A leucine on a helix of the target, a DUF4376 domain-containing protein from an unclassified Idiomarina, lies at the middle of the site considered here. The binder is a nanobody (VHH), and residues are numbered sequentially along each chain rather than by an antibody scheme. Every structure and every outcome described here is computed, and none is measured.

Target sequence: MFTYIYQGNTYTNTDIAYMRNLGMDDEAIEAVHSQKEYELERANAGVRDECEKRITKHWSPIGQINAALGIYSAAEAQDCIDCINAHRSACNLLLERSDLLDVNYTDDAHWPSV

Starting nanobody sequence: QVQLQESGGGLVQAGGSLRLSCVASGRIDDNNNMVWFRQAPGKERKFVAAIAYTLIIYAESVKGRFTISRDNAKNTVHLQMNSLKPEDTAVYYCHSYDVDTDEKYWGKGTQVTVSS

Modelled complex:
Amino acid sequence: MFTYIYQGNTYTNTDIAYMRNLGMDDEAIEAVHSQKEYELERANAGVRDECEKRITKHWSPIGQINAALGIYSAAEAQDCIDCINAHRSACNLLLERSDLLDVNYTDDAHWPSV
Amino acid sequence: QVQLQESGGGLVQAGGSLRLSCVASGRIDDNNNMVWFRQAPGKERKFVAAIAYTLIIYAESVKGRFTISRDNAKNTVHLQMNSLKPEDTAVYYCHSYDVDTDEKYWGKGTQVTVSS
Repeated sequence: MFTYIYQGNTYTNTDIAYMRNLGMDDEAIEAVHSQKEYELERANAGVRDECEKRITKHWSPIGQINAALGIYSAAEAQDCIDCINAHRSACNLLLERSDLLDVNYTDDAHWPSV
Repeated sequence: QVQLQESGGGLVQAGGSLRLSCVASGRIDDNNNMVWFRQAPGKERKFVAAIAYTLIIYAESVKGRFTISRDNAKNTVHLQMNSLKPEDTAVYYCHSYDVDTDEKYWGKGTQVTVSS
């Protein structure tokens, strides 16, 4: 959850109108939005890492290469592709959320059950 | 080039229901994340509901009240909105993301207004 402090109080609402109604000037508003963007960027990296961890739990990096090279049966290669694509879809959905800092992206509910 | 067209918005009283539709002009399939976002005036665009491959995910604020569905044969996504609250008032946007090409498409939005 993203929070900021203004005049000794803690807030979560980053809407411009709300922050102006608190009395924040444009410089203070921009500073809060810049910090939130930085934290979202870090969360985006965390989402990508979680995606990779979940894929590699079922298909090692070498296994993924072998599937792509045709070493496995057609059915096994397709299972690998489906796993990767399903996880990429879930990952990109999370990366598009502006509320990502309010989301526990490590929760299984955000990911395919393979 | 995919174009998205939303429909079904309008004015409704609290407790009422609306069904939004989003029709895509081009093919959409399981490689397209289909997402509903909403934006109230002066606020950032917020996630509402999505279909991503086999996953269906809702924002906590709409869970149990809204239902997303997809008809791939008709290139259409629906959002059934029940038990509407004034806080649901916003422009609702349909969004498509192609995970293979990184191409993103947005509809023009449809206004939903929930009166108390």

In the starting model, that leucine, target L93, is covered by binder V35, F47, A50, A52 and I57. Binder N33 in CDR1 hydrogen-bonds to the backbone of target S89, one helical turn away. In CDR2, Y53 rests against target N85, A86 and S89, while L55 meets target A90, W111 and P112. CDR3 follows the polar side of the helix, with binder H95 at target E96, Y97 at target N92 and the backbone of V99 at target R88. Each mutant is compared with the parent sequence, meaning the best design up to that point.

Once A59->L is made in CDR2, the predicted interaction with the target is strengthened. The alanine has no persistent target contact, whereas the longer leucine just reaches target R97 and D99, in the loop after the helix. It may cover a little more surface at the rim of the site, although such light contact is a thin explanation. L59 enters the parent sequence.

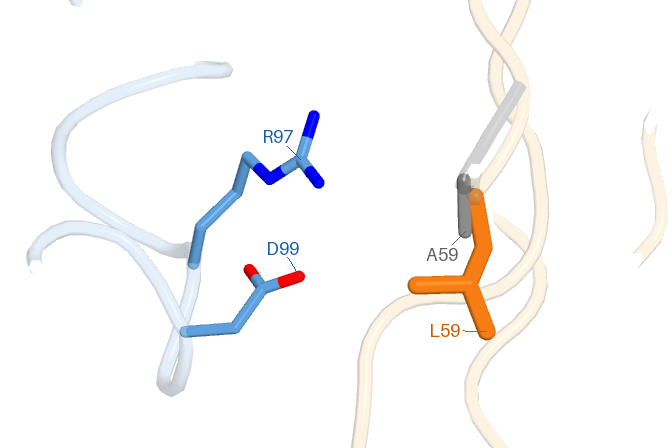
A59->L beside target R97 and D99, with the old side chain in gray, the new one in orange and target residues in blue. Only one of the repeated predictions is pictured each time, with dashes for its possible hydrogen bonds; only those that persist from model to model count as bonds in the text.

The variant carrying Y53->K in CDR2 with Y97->F and D100->E in CDR3 loses much of its predicted affinity. In the parent sequence, binder Y53 lies against target A86, Y97 lies against target N92, and D100 grazes target N85. The mutant cannot be placed reliably on the target, so its contacts are unknown. A flexible, charged lysine is plausibly a poor substitute for a ring beside an alanine, but the loss cannot be assigned to any one mutation.

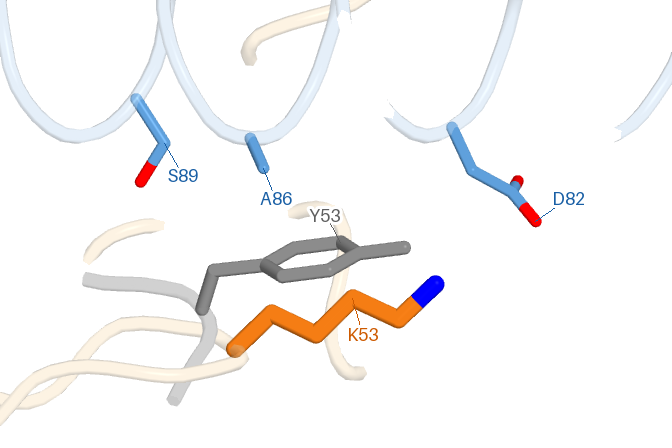
Y53->K with target D82, A86 and S89.

If A52->N is made in CDR2, binding to the target is predicted to be much poorer. The alanine sits against target S89, while the asparagine only brushes target S89, A90 and L93. Packing is also lost between binder F47 and target L93, binder Y53 and target A86, and binder L55 and target W111. In this sequence context, the larger, polar side chain appears to unsettle the surrounding fit, and the parent sequence is retained.

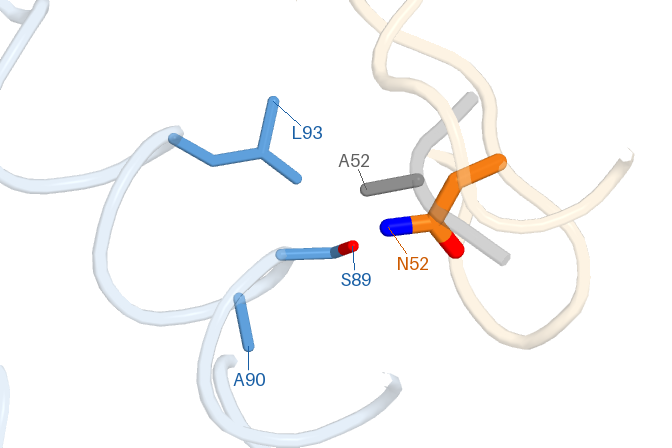
A52->N with target S89, A90 and L93.

In comparison to the parent sequence, the binder carrying Y53->W and I56->T in CDR2 and V99->Y in CDR3 shows a large loss of predicted affinity. Before mutation, binder Y53 contacts target A86 and V99 contacts target S89, while I56 has no lasting contact. No dependable complex is obtained afterwards. Bulkier rings at positions 53 and 99 could crowd the helix, and threonine could alter the CDR2 conformation, but these effects are not separated.

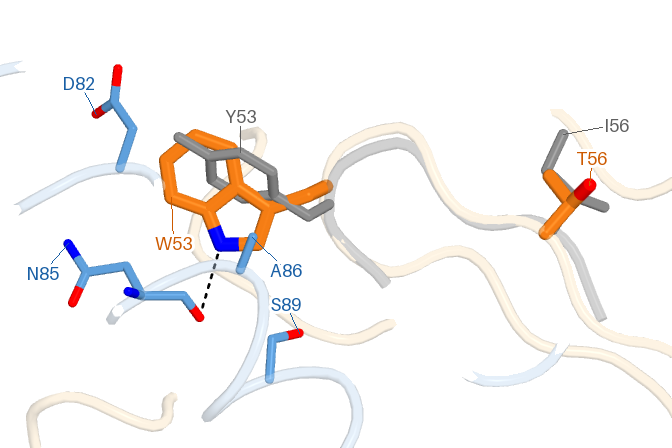
Y53->W and I56->T with target D82, N85, A86 and S89.

On this prediction, Y97->K would make binding no different. The tyrosine packs against target N92, whereas the lysine hydrogen-bonds to it and forms a salt bridge with target E96. Binder Y53 also gains a hydrogen bond to target D82. However, binder N33 loses a hydrogen bond to target S89, binder K43 loses its salt bridge with target D15, and binder I57 leaves target L93. Gains and losses seem to cancel, and the parent sequence keeps Y97.

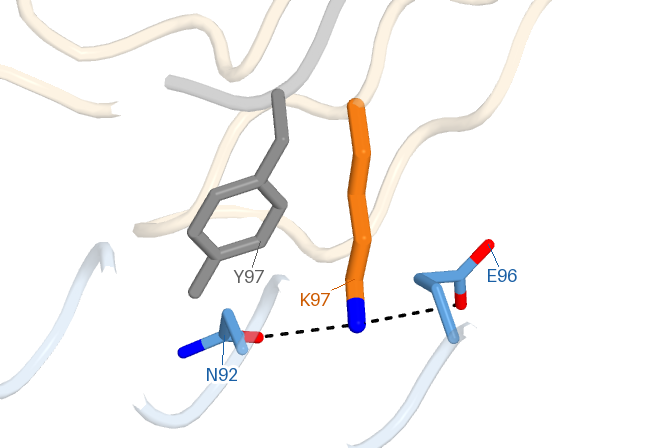
Y97->K with target N92 and E96.

Once Y53->F is made together with the CDR3 mutations D100->S and K104->H, the modelled interaction is severely undermined, and no binding mode emerges with confidence. Phenylalanine keeps the ring that meets target A86 but lacks the hydroxyl, and serine removes a charge near target N85. Histidine, shorter than lysine and mostly neutral, is unlikely to maintain the salt bridge from binder K104 to target E96. That loss is a possible cause, though this mutant does not isolate it.

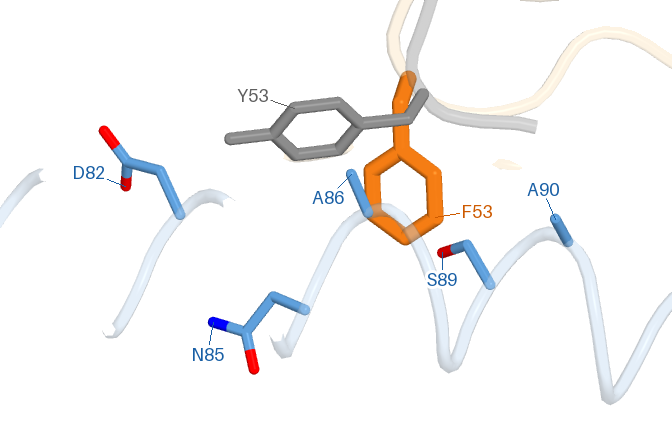
Y53->F, with the mutant laid onto the pose of the parent sequence, near target D82, N85, A86, S89 and A90.

The L55->F variant of the binder loses predicted affinity. Leucine at this CDR2 position fits against target A90 and W111. Phenylalanine keeps A90 but contacts target P112 in place of W111. Binder Y53 gains contact with target D82, yet the salt bridge from binder K43 to target D15 disappears, and binder E44 comes close to that aspartate, a like charge. The rigid ring may fit less well than a branched chain and shift the whole nanobody.

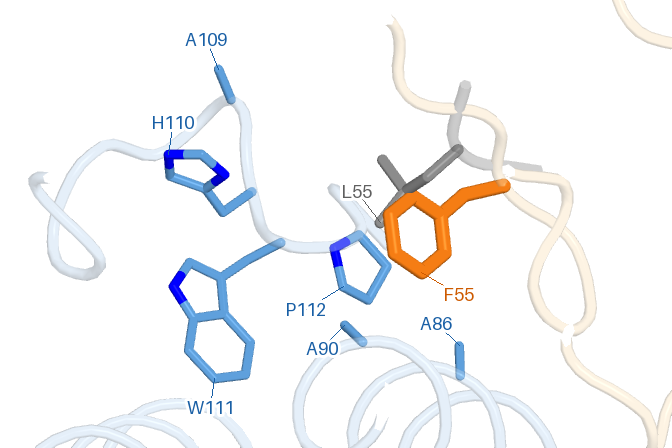
L55->F with target A86, A90, A109, H110, W111 and P112.

If L55->Y is made, binding is expected to be far poorer. The leucine's contacts with target A90 and W111 give way to a complex too uncertain to interpret. Together with the phenylalanine result, this suggests that the patch prefers a compact aliphatic side chain to an aromatic one, and that a hydroxyl adds further bulk or an unsatisfied polar group. The parent sequence keeps L55.

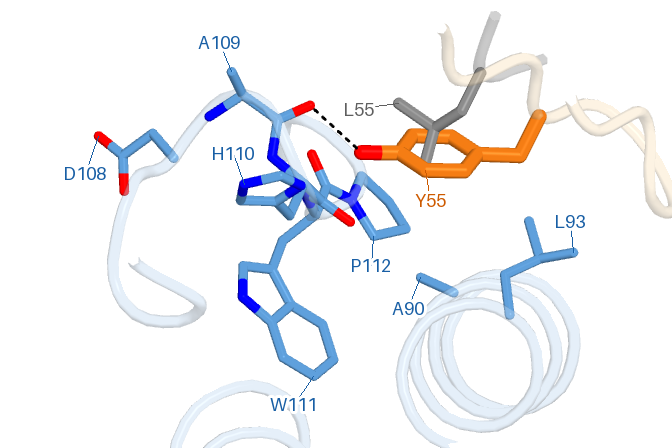
L55->Y with target A90, L93, D108, A109, H110, W111 and P112.

In comparison to the parent sequence, the binder carrying D100->S alone shows a gain in predicted affinity. The aspartate makes only glancing contact with target N85, and the serine makes no consistent contact. Packing is actually lost between binder A52 and target S89 and between binder I57 and target L93, so the contacts do not explain the gain. Removing an unpaired charge near the interface may help. S100 joins L59 in the parent sequence, and the result points toward Y53->F or K104->H as the source of the earlier loss.

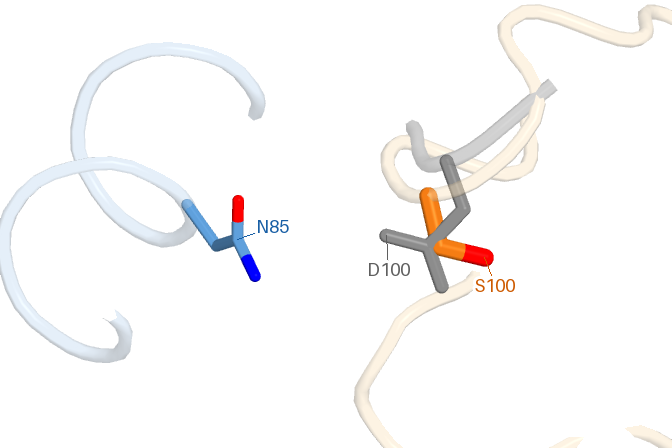
D100->S beside target N85.

On this prediction, D29->S in CDR1 combined with Y97->S and D102->E in CDR3 would make binding weaker. Binder position 29 has no stable target contact in either form. S97 replaces the tyrosine's packing on target N92 with hydrogen bonds to target N92 and E96, but E102 does not reproduce the salt bridge from D102 to target R88. The backbone hydrogen bond from binder V99 to R88 also goes, and binder N33 trades a hydrogen bond to target S89 for one to N92. A looser hold of CDR3 on R88 may contribute, although no single mutation can be blamed.

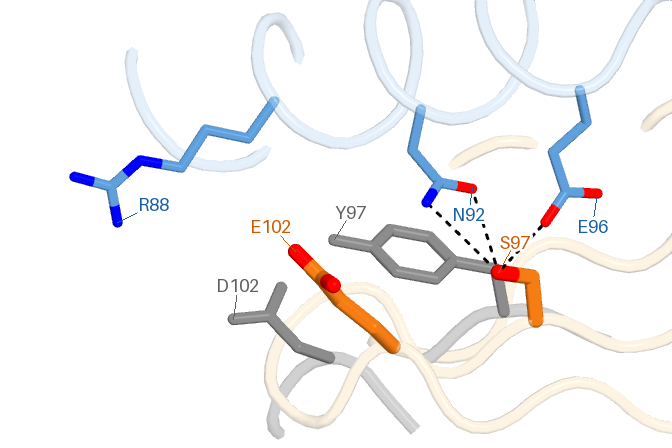
Y97->S and D102->E with target R88, N92 and E96.

Once N33->T, A50->V and K104->R are made together, the predicted interaction is greatly undermined. In the parent sequence, binder N33 hydrogen-bonds to both the backbone and the side chain of target S89, A50 in CDR2 lies against target L93, and K104 pairs with target E96. The mutant has no trustworthy docked position. Arginine preserves the charge, while threonine and valine introduce branching close to the helix, but their individual effects are unresolved here.

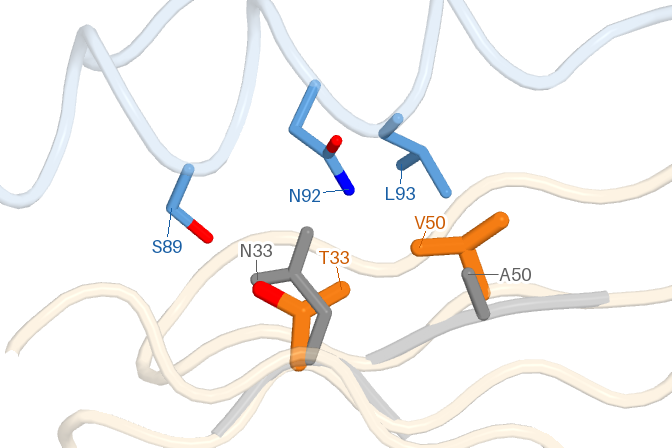
N33->T and A50->V, with the mutant laid onto the pose of the parent sequence, near target S89, N92 and L93.

The variant with only Y97->S loses predicted affinity. The serine hydrogen-bonds to target E96 but gives up the ring's packing on target N92. Binder A52, Y53 and I57 gain contacts with target S89, D82 and H110, respectively. Against this, binder N33 loses a hydrogen bond to S89, and the salt bridges from binder K43 to target D15 and binder D102 to target R88 are broken. In this context the new contacts apparently do not repay the lost ones, and Y97 stays.

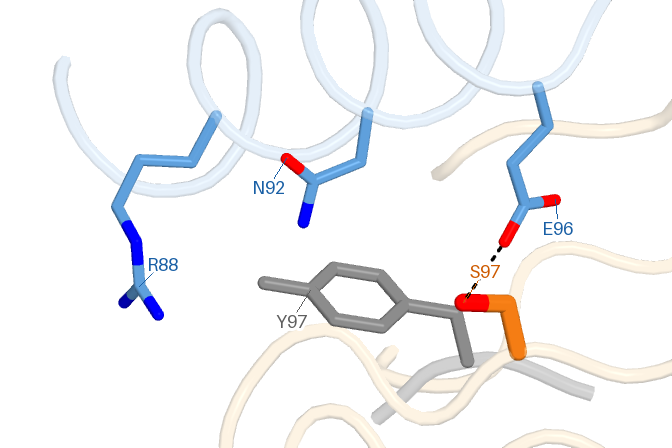
Y97->S with target R88, N92 and E96.

If Y97->K is made in the present parent sequence, which contains S100, binding is predicted to be poorer. As before, lysine exchanges packing on target N92 for a hydrogen bond to it and a salt bridge with target E96, at the cost of the N33 hydrogen bond to target S89 and the K43 salt bridge with target D15. This time binder V99 also loses its backbone hydrogen bond to target R88, and binder E44 approaches the like-charged D15. These extra costs may explain why a previously neutral mutation is now unfavorable.

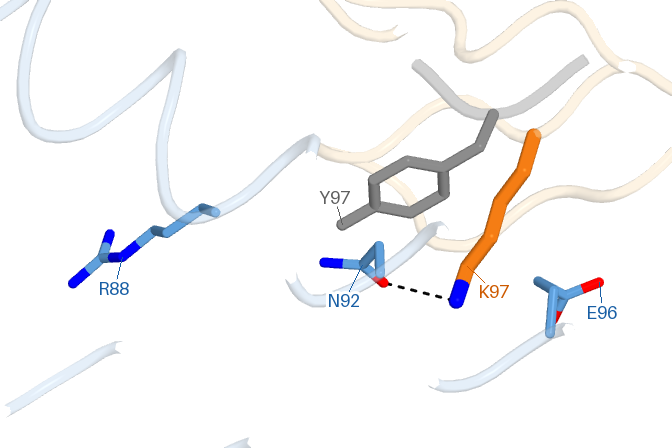
Y97->K in the S100 background, with target R88, N92 and E96.

In comparison to the parent sequence, the binder carrying N33->T alone shows a large loss of predicted affinity. Asparagine packs against target S89 and hydrogen-bonds to its backbone and side chain, whereas the threonine mutant yields no credible complex. The shorter, branched side chain probably cannot reach the same partners. This mutation is enough to account for the loss seen with A50->V and K104->R, whose own effects remain unknown.

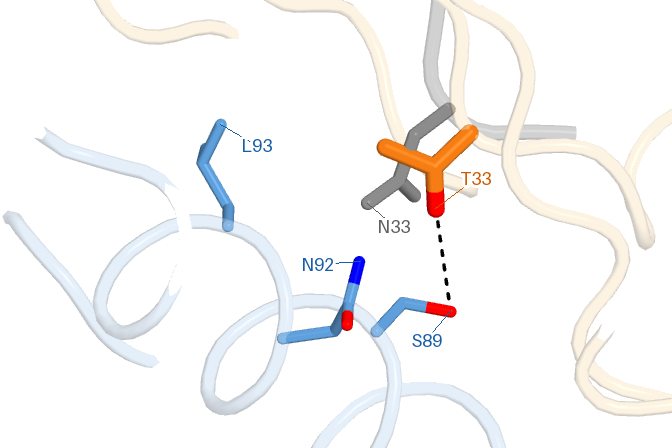
N33->T with target S89, N92 and L93.

On this prediction, Y53->T would make binding much weaker. The tyrosine spans target N85 and A86, while threonine makes only marginal contact with target S89. The interface rearranges, with binder A50 leaving target L93 and binder L55 moving from target W111 to L93. The backbone hydrogen bond to target S98 passes from binder R45 to F47. Tyrosine may therefore help set the position of CDR2, an inference consistent with the losses in every mutant that replaces it.

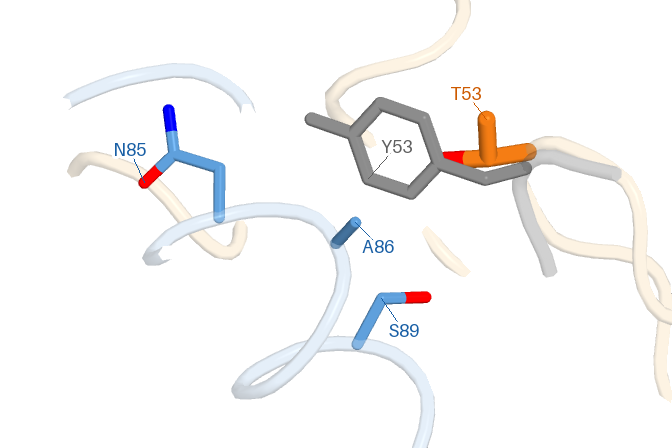
Y53->T with target N85, A86 and S89.

Once D29->S, A52->N and Y97->S are made together, the predicted interaction is strengthened. Binder S29 remains without a regular target contact. N52 lightly touches target S89 and L93 where alanine packed on L93, and S97 hydrogen-bonds to target N92 where tyrosine packed on it. Binder N31 gains a backbone hydrogen bond to S89, and binder L55 and I57 settle against target H110. Binder N33 loses one hydrogen bond to S89, Y53 leaves target A86, and D102 no longer pairs with target R88. Since A52->N and Y97->S are each unfavorable alone, the gain appears to depend on the combination or its background, perhaps through a small repositioning on the helix. All three mutations are carried forward.

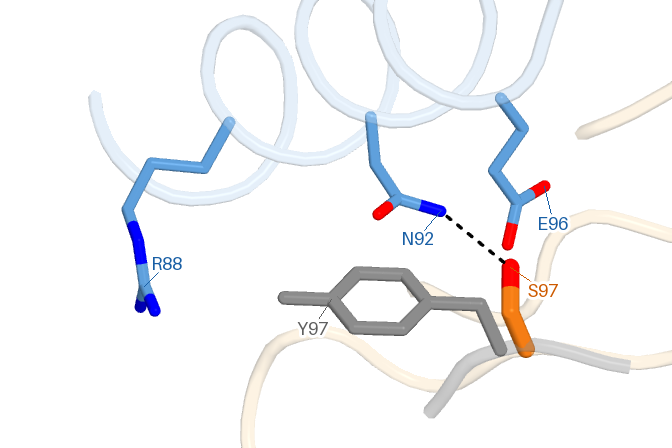
Y97->S with target R88, N92 and E96.

This mutant is the best design overall. It carries D29->S, A52->N, A59->L, Y97->S and D100->S, has a confidently modelled interface, and is predicted to bind far better than the starting nanobody.

Final nanobody sequence: QVQLQESGGGLVQAGGSLRLSCVASGRISDNNNMVWFRQAPGKERKFVAAINYTLIIYLESVKGRFTISRDNAKNTVHLQMNSLKPEDTAVYYCHSSDVSTDEKYWGKGTQVTVSS

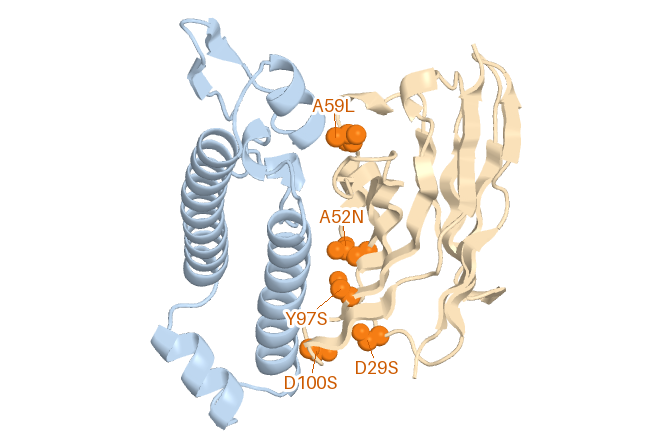
The whole final complex, with the target in pale blue, the binder in pale orange and side chains that differ from the start as orange spheres.

For this target, the predictions favor a binder that combines hydrogen bonds along the helix from R88 to E96 with compact nonpolar packing beside it. Binder position 33 calls for asparagine, which reaches the backbone of target S89, and position 55 for leucine against target A90, H110, W111 and P112. Binder A50 covers target L93, while F47 and I57 flank it at target R97 and H110. Tyrosine is favored at position 53, even though it makes no prominent contact in the final model. The polar contacts of that model also include binder H95 and K104 with target E96, binder K43 with target D15, and backbone hydrogen bonds from binder N31, R45 and V99 to target S89, S98 and R88, respectively. At the rim, leucine is preferred to alanine at position 59 and serine to aspartate at position 100.

The predictions disfavor threonine at binder positions 33 and 53 and aromatic rings at position 55, and they show no benefit from lysine at position 97 despite its salt bridge. N52 and S97 are favored only as part of the set with S29, so these positions are best evaluated together.